# Side-chain replacements in a minibinder against a Tat pathway signal sequence domain protein

The surface that this binder covers is built mostly from β-strands. It offers an exposed strand edge and a hydrophobic patch, bordered by charged side chains. It belongs to a Tat pathway signal sequence domain protein from Phyllobacteriaceae.

Target sequence: MARSRRPALLAAALILGGTVSGTAQEKSISIELNDATTVDAACRLVFVAVNESGLLLEKTSYDVVTFDASGKVGTSLTFQFGRLPAGKTKVVQFDLPDQPCETITRLLVNDIAECTVDGKASDVCIDTLTTSTRAKIEFGL

Starting minibinder, 67 residues: MSRRTLDELSENGNPYLVVFVYDEDGDLIFERESSDVSYEEEGDSLILRLDGTIYVFPKNTNVIIRQ

This is the structural model for those sequences.
Amino acid sequence: MARSRRPALLAAALILGGTVSGTAQEKSISIELNDATTVDAACRLVFVAVNESGLLLEKTSYDVVTFDASGKVGTSLTFQFGRLPAGKTKVVQFDLPDQPCETITRLLVNDIAECTVDGKASDVCIDTLTTSTRAKIEFGL
Amino acid sequence: MSRRTLDELSENGNPYLVVFVYDEDGDLIFERESSDVSYEEEGDSLILRLDGTIYVFPKNTNVIIRQ
Repeated sequence: MARSRRPALLAAALILGGTVSGTAQEKSISIELNDATTVDAACRLVFVAVNESGLLLEKTSYDVVTFDASGKVGTSLTFQFGRLPAGKTKVVQFDLPDQPCETITRLLVNDIAECTVDGKASDVCIDTLTTSTRAKIEFGL
Repeated sequence: MSRRTLDELSENGNPYLVVFVYDEDGDLIFERESSDVSYEEEGDSLILRLDGTIYVFPKNTNVIIRQ
């Protein structure tokens, strides 16, 4: 007497539902110090900002601290990058008064000052920030 | 308001002011209230001083200050 088991028909639902991800991307905001040139005792800084966060940054600014040739903290300023649409590359120039570039050895992004997404404060501007420099001034977090 | 008048107000403990800064596309990028406001141009940058903090804006920004 052979009793066959009747396996329930497991519909072999093909597990193709694993990973259809259409647009997952790592959020990033990069800021490069592209140039630093002294103009009439002011340091002209040129930044290239790239917003790859996937978000409209309605307001973007950072508290930046300068360091002098001896490594002492100099001036604290808030750099206003302003509005950065998703995918935007923006060139932003800041002229620092009474500080020739030769007196500045480092720029430190000390903190976010403002980061507005959908009318609300966000940490994305600092949490996803990467920095680089092509100038002789160090630029970083 | 003239630049000189603003500077004088800032030096003398001025009435409470609201500062608006717009980018070249007309979008509002900065709004603050303060009784200690001054600003100047340095090269192409706007330098705004509020309550001892220095805010640096790129060229072609427009500032409006209201009481």

Nothing here has been measured: the structures and all effects on binding are a model's predictions.

The binder's fifth strand pairs with the target's edge, with backbone hydrogen bonds from Ile54 and Val56 to target Thr78 and Gln80. Binder Glu42, Asp44, Ser45 and Ile47 gather around target Asp95 and Pro97, while binder Asp27 and Arg32 form salt bridges with target Arg83 and Glu114, respectively. Each variant changes one binder residue in the running best, initially the starting design, and is compared with it.

## F30Y

F30Y gives a large predicted loss. Phe30, on the binder's second strand, only grazes target Lys59 and Gln80. Tyrosine adds just a hydroxyl, yet the model can no longer place the binder reliably. Such faint original contacts do not explain this sensitivity.

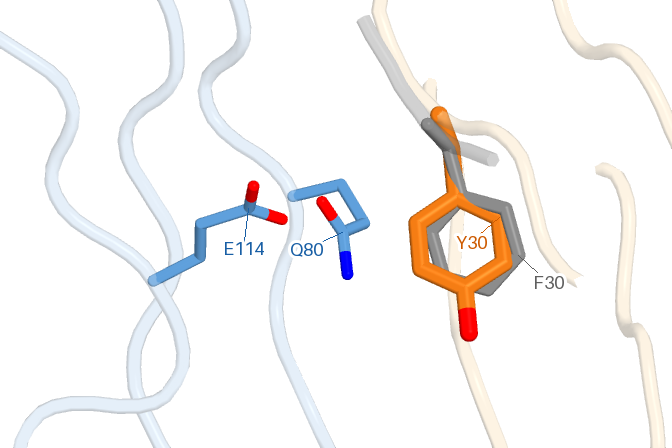
F30Y, with the old side chain in gray, the new one in orange, and target Gln80 and Glu114 in blue. Here and below, any dashes link polar atoms that lie close in one sampled model; only those that persist from model to model count as bonds in the text.

## E42R

The E42R variant ranks far lower. Glu42, on the third strand, rests against target Ala42, Asp95 and Pro97; with arginine, the binding geometry becomes uncertain. A positive charge near an aspartate looks attractive, but the longer side chain may fit this site poorly.

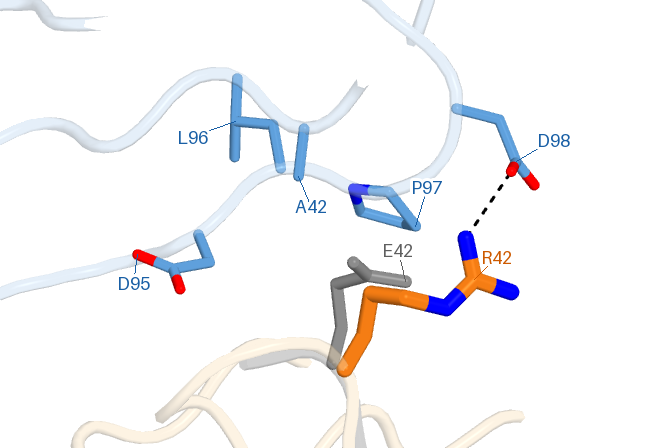
E42R beside target Ala42, Asp95, Pro97 and Asp98.

## F57T

With F57T, the modelled interface deteriorates. The ring of Phe57, on the pairing strand, lies against target Gln80, which threonine hardly reaches. Binder Phe30 now leans on Gln80, but Arg32 loses its salt bridge to target Glu114. Although threonine suits β-strands, that apparently cannot offset the lost contacts.

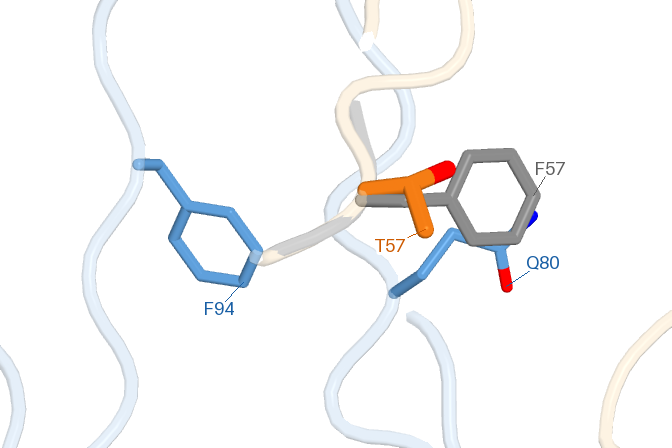
F57T with target Gln80 and Phe94.

## G43E

The predicted effect of G43E is strongly negative. Gly43 sits in a binder loop, skimming target Arg44 and Asp95, and the glutamate variant yields no dependable complex. The loop may need glycine's backbone freedom, or may tolerate no further acid near Asp95.

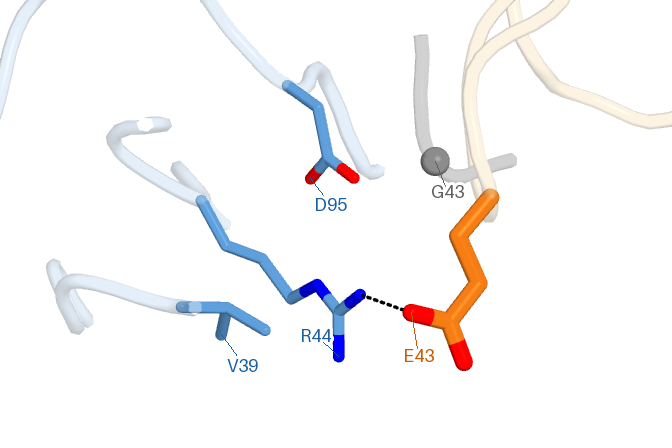
G43E near target Val39, Arg44 and Asp95.

## E42D

E42D brings a large predicted loss. Aspartate keeps the charge but is a methylene shorter, so it may fail to span target Ala42, Asp95 and Pro97 as glutamate does. The binder's placement is too uncertain to confirm this.

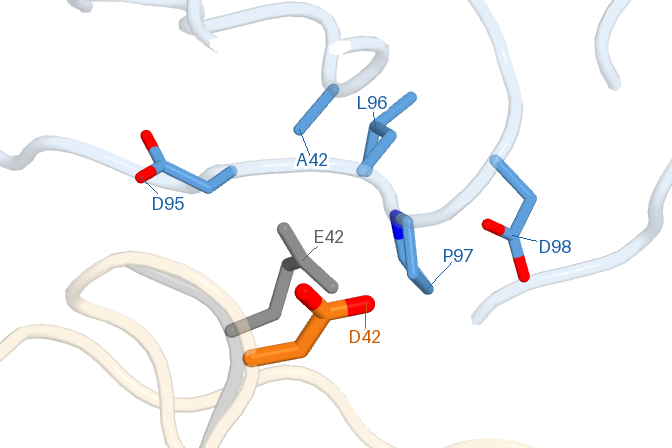
E42D with target Ala42, Asp95, Pro97 and Asp98.

## D27N

D27N gives a predicted gain and becomes the running best. Asp27, in a binder loop, both lies against target Arg83 and forms a salt bridge with it. Asparagine, similar in shape but neutral, keeps only the packing. Exposed salt bridges often contribute little because water competes for both partners, which could make this one dispensable. The contacts do not explain the gain itself.

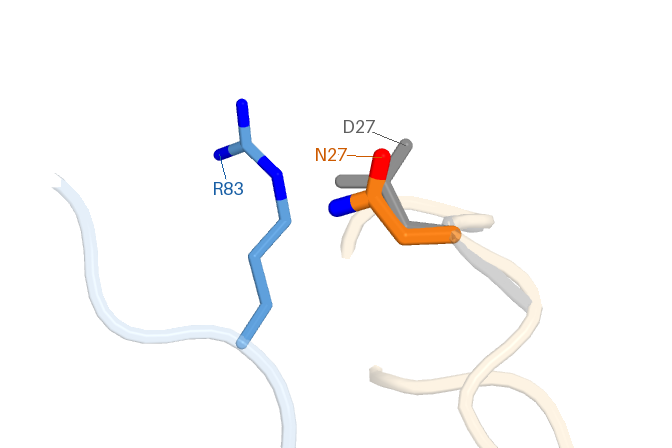
D27N beside target Arg83.

## E42W

Built on the design carrying Asn27, E42W ranks lower. Tryptophan retains glutamate's contacts with target Ala42 and Pro97 but trades Asp95 for Asp98. The bulky ring finds surface to cover, yet seems to fit less well.

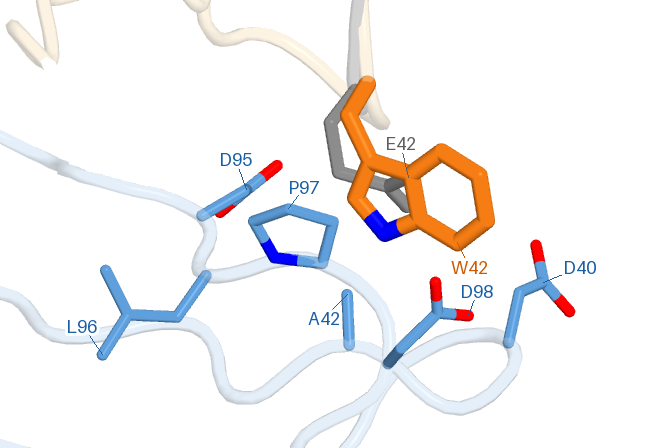
E42W among target Ala42, Asp95, Pro97 and Asp98.

## F57H

The modelled interface deteriorates sharply with F57H. Histidine lies against target Gln80 as phenylalanine does, and a close approach of like charges, binder Asp44 and target Asp95, even disappears. These contacts leave the loss unexplained, although together with F57T it suggests a preference for a large nonpolar side chain.

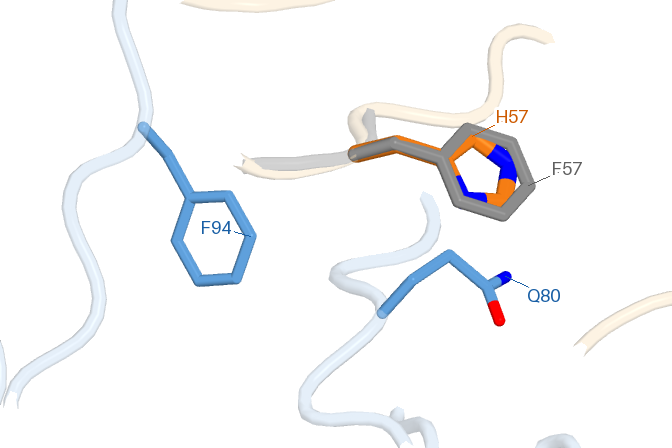
F57H with target Gln80 and Phe94.

## R32I

R32I ranks far lower. Arg32 reaches from the second strand to pair with target Glu114, whereas the short, uncharged isoleucine makes no lasting contact with the target. This salt bridge appears to matter more than the one given up at position 27.

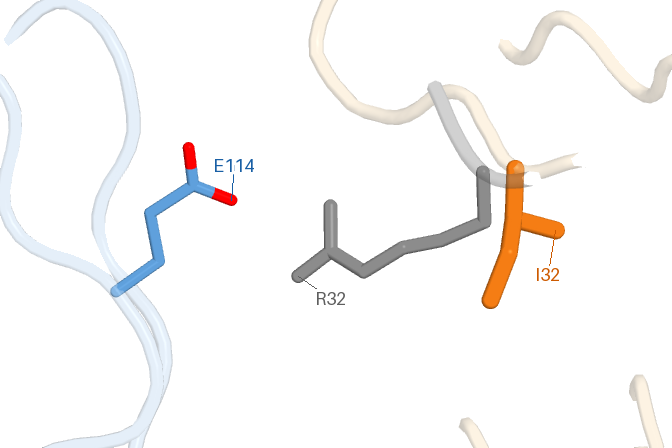
R32I and target Glu114.

## E42D with Asn27 present

On this background, E42D again has a strongly negative predicted effect. This time the contacts can be read: aspartate keeps target Pro97 but loses Ala42 and Asp95. Preserving glutamate's charge is evidently not enough.

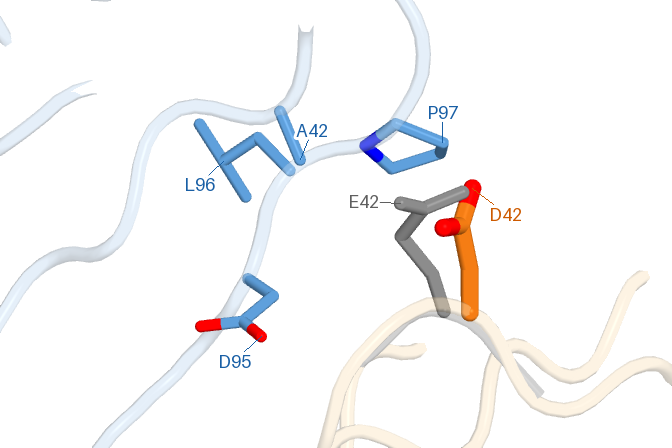
E42D near target Ala42, Asp95, Leu96 and Pro97.

## V56T

A large predicted loss follows from V56T. Val56 is central to the strand pairing, and its side chain nestles against target Leu77, Phe79 and Phe94. Threonine swaps a methyl for a hydroxyl, and the model finds no convincing arrangement for the complex. The likely cost is burying a polar group in a hydrophobic patch.

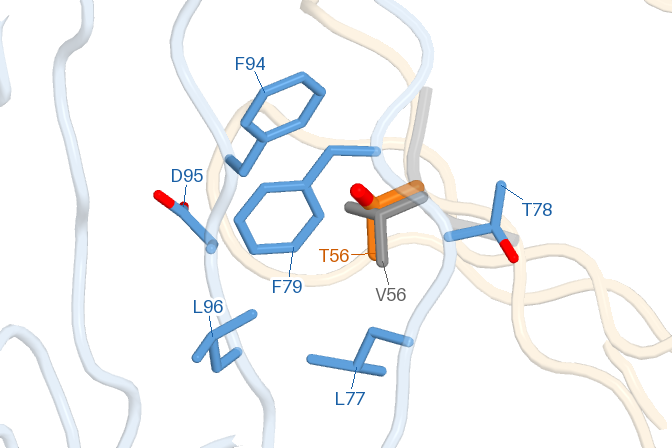
V56T with target Leu77, Thr78, Phe79 and Phe94.

## F30L

The F30L variant ranks much lower. Leucine exchanges phenylalanine's glancing contacts with target Lys59 and Gln80 for an equally faint one with Glu114. Elsewhere, binder Ser45 gains a hydrogen bond to the backbone of target Gln93, binder Val56 reaches target Leu96, and binder Asp44 no longer crowds the charge of target Asp95. These changes look helpful, so contacts alone would mislead here.

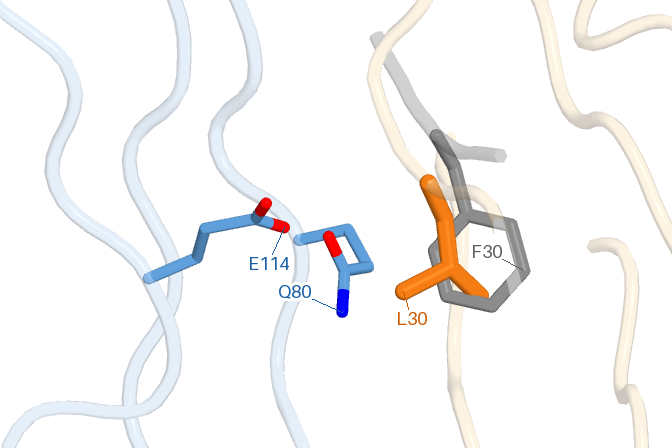
F30L with target Gln80 and Glu114.

## P58S

For P58S, the predicted effect is strongly negative. Pro58, just past the pairing strand, sits against target Val92; serine merely brushes Val92, Gln93 and Phe94. Lost nonpolar packing and lost backbone rigidity plausibly outweigh the accompanying relief of repulsion between binder Asp44 and target Asp95.

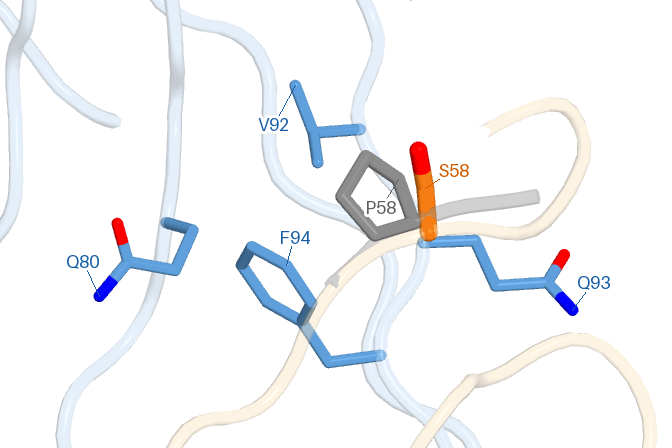
P58S beside target Val92, Gln93 and Phe94.

## F30W

F30W produces a large predicted loss. Tryptophan keeps a marginal contact with target Gln80 and drops the one with Lys59. Since smaller, larger and more polar side chains all fare badly, Phe30 may fill a precisely shaped space that supports the binder's own structure.

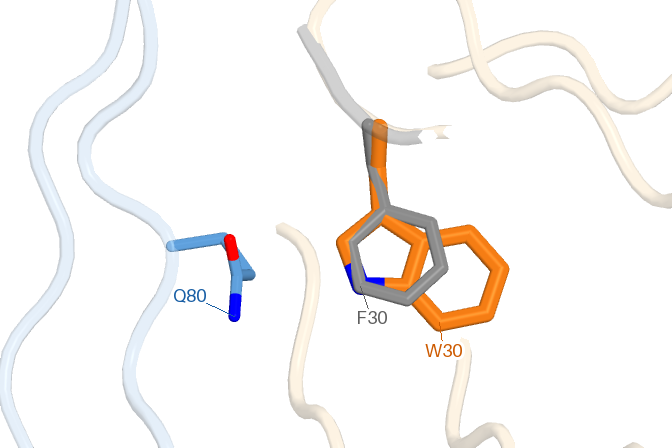
F30W near target Gln80.

## T53K

T53K ranks higher and joins D27N in the running best. Thr53, on the fifth strand, has only a light contact with target Thr78, and lysine has no persistent partner on the target. No new contact accounts for the gain. Like D27N, it makes the binder less negative, so a longer-range electrostatic effect is possible.

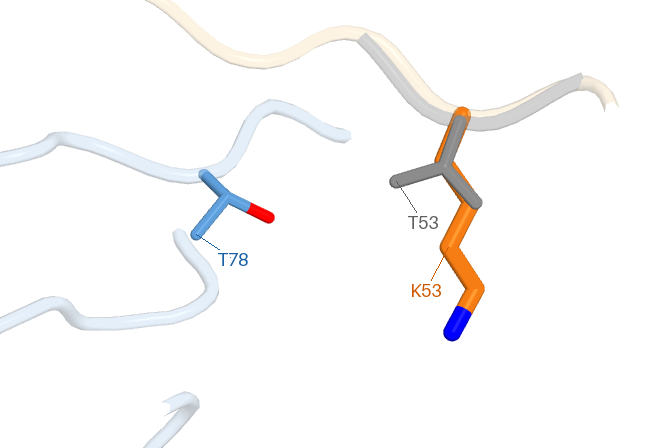
T53K and target Thr78.

## G43D

With G43D, the modelled interface deteriorates greatly. Where glycine lightly meets target Arg44 and Asp95, aspartate brings its charge close to target Asp40, and neighbouring binder Glu42 loses contact with target Ala42. Repulsion is a reasonable explanation, but both replacements tried here are acidic, so it cannot be separated from a need for glycine.

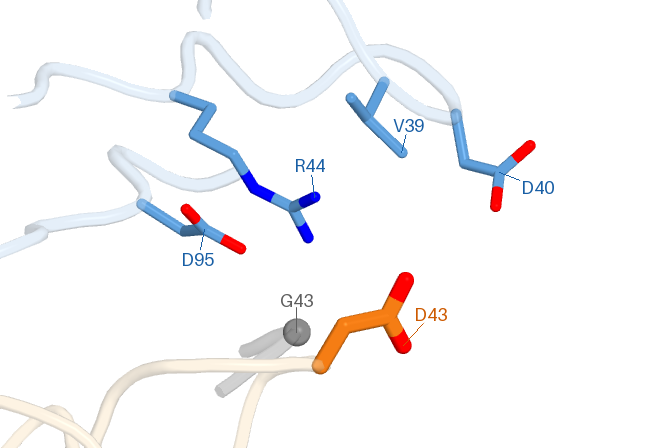
G43D among target Val39, Asp40, Arg44 and Asp95.

## E42V

E42V ranks about level with the running best and is not carried forward. Valine keeps target Pro97 while giving up Ala42 and Asp95. Aspartate shows the same pattern with a large loss, so those missing contacts cannot be the whole story. Valine's nonpolar surface and preference for strands may compensate, though the background now also includes Lys53.

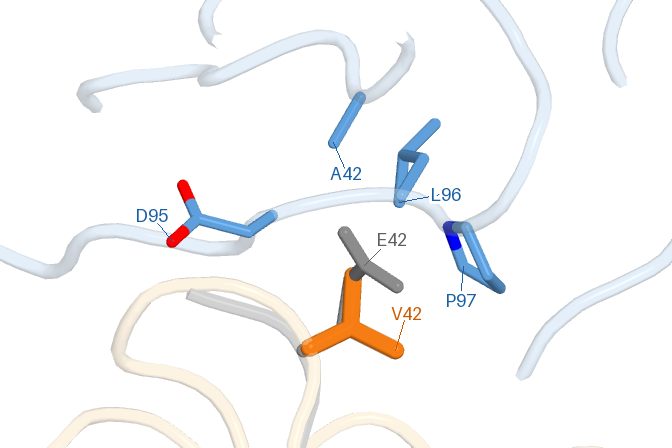
E42V with target Ala42, Asp95, Leu96 and Pro97.

## L28E

The predicted effect of L28E is roughly neutral, and the running best stays unchanged. Leu28, in a binder loop, scarcely meets target Lys59, whereas glutamate forms a salt bridge with it. The attraction may only repay the cost of partly stripping water from the charges.

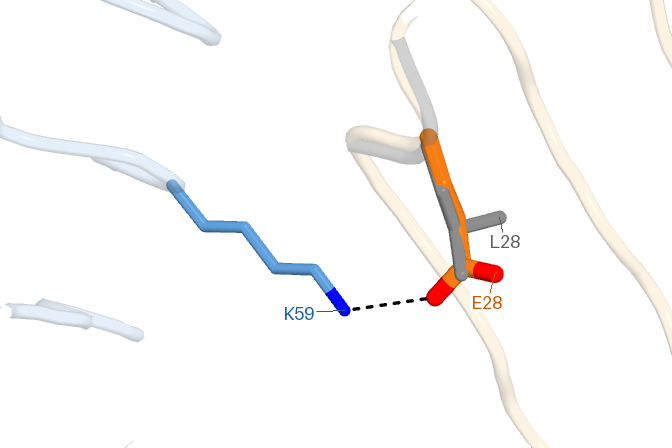
L28E beside target Lys59.

## The final design: D27N+T53K

The best design overall carries D27N+T53K. It ranks far higher than the start, and its interface is predicted with confidence.

Final sequence: MSRRTLDELSENGNPYLVVFVYDEDGNLIFERESSDVSYEEEGDSLILRLDGKIYVFPKNTNVIIRQ

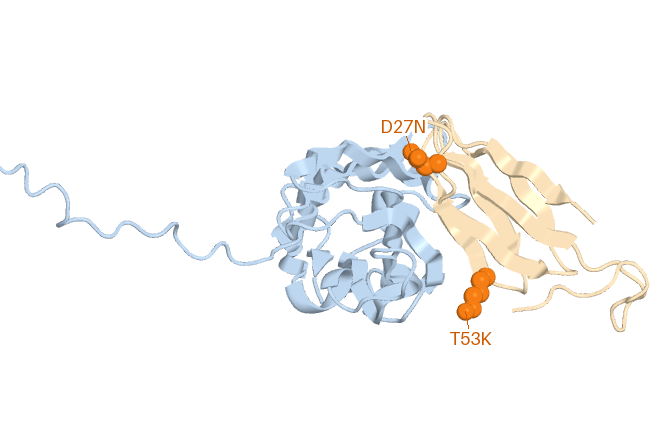
The final complex, with the target in pale blue, the binder in pale orange, and the side chains changed by D27N+T53K as orange spheres.

## What this target wants from a binder

The predictions favor a binder strand that pairs with target Thr78 and Gln80 and covers the adjoining surface with largely nonpolar side chains. Binder Ile54 and Val56 meet the hydrophobic patch, Tyr55 covers target Thr78, Phe57 covers target Gln80, and Pro58 meets target Val92. Polar replacements at positions 56 to 58 are disfavored, even when similar in shape.

Around this strand, they favor a long positive side chain at binder position 32 for target Glu114, phenylalanine at 30, and glycine over an acid at 43. Position 42, against target Pro97, accepts glutamate or valine, while aspartate, arginine and tryptophan rank lower.

The predicted gains come from the periphery, with a neutral amide at binder position 27 and lysine at 53, and neither adds a contact. The predictions thus favor preserving the nonpolar core and adjusting its surroundings, without assuming that an extra salt bridge will help.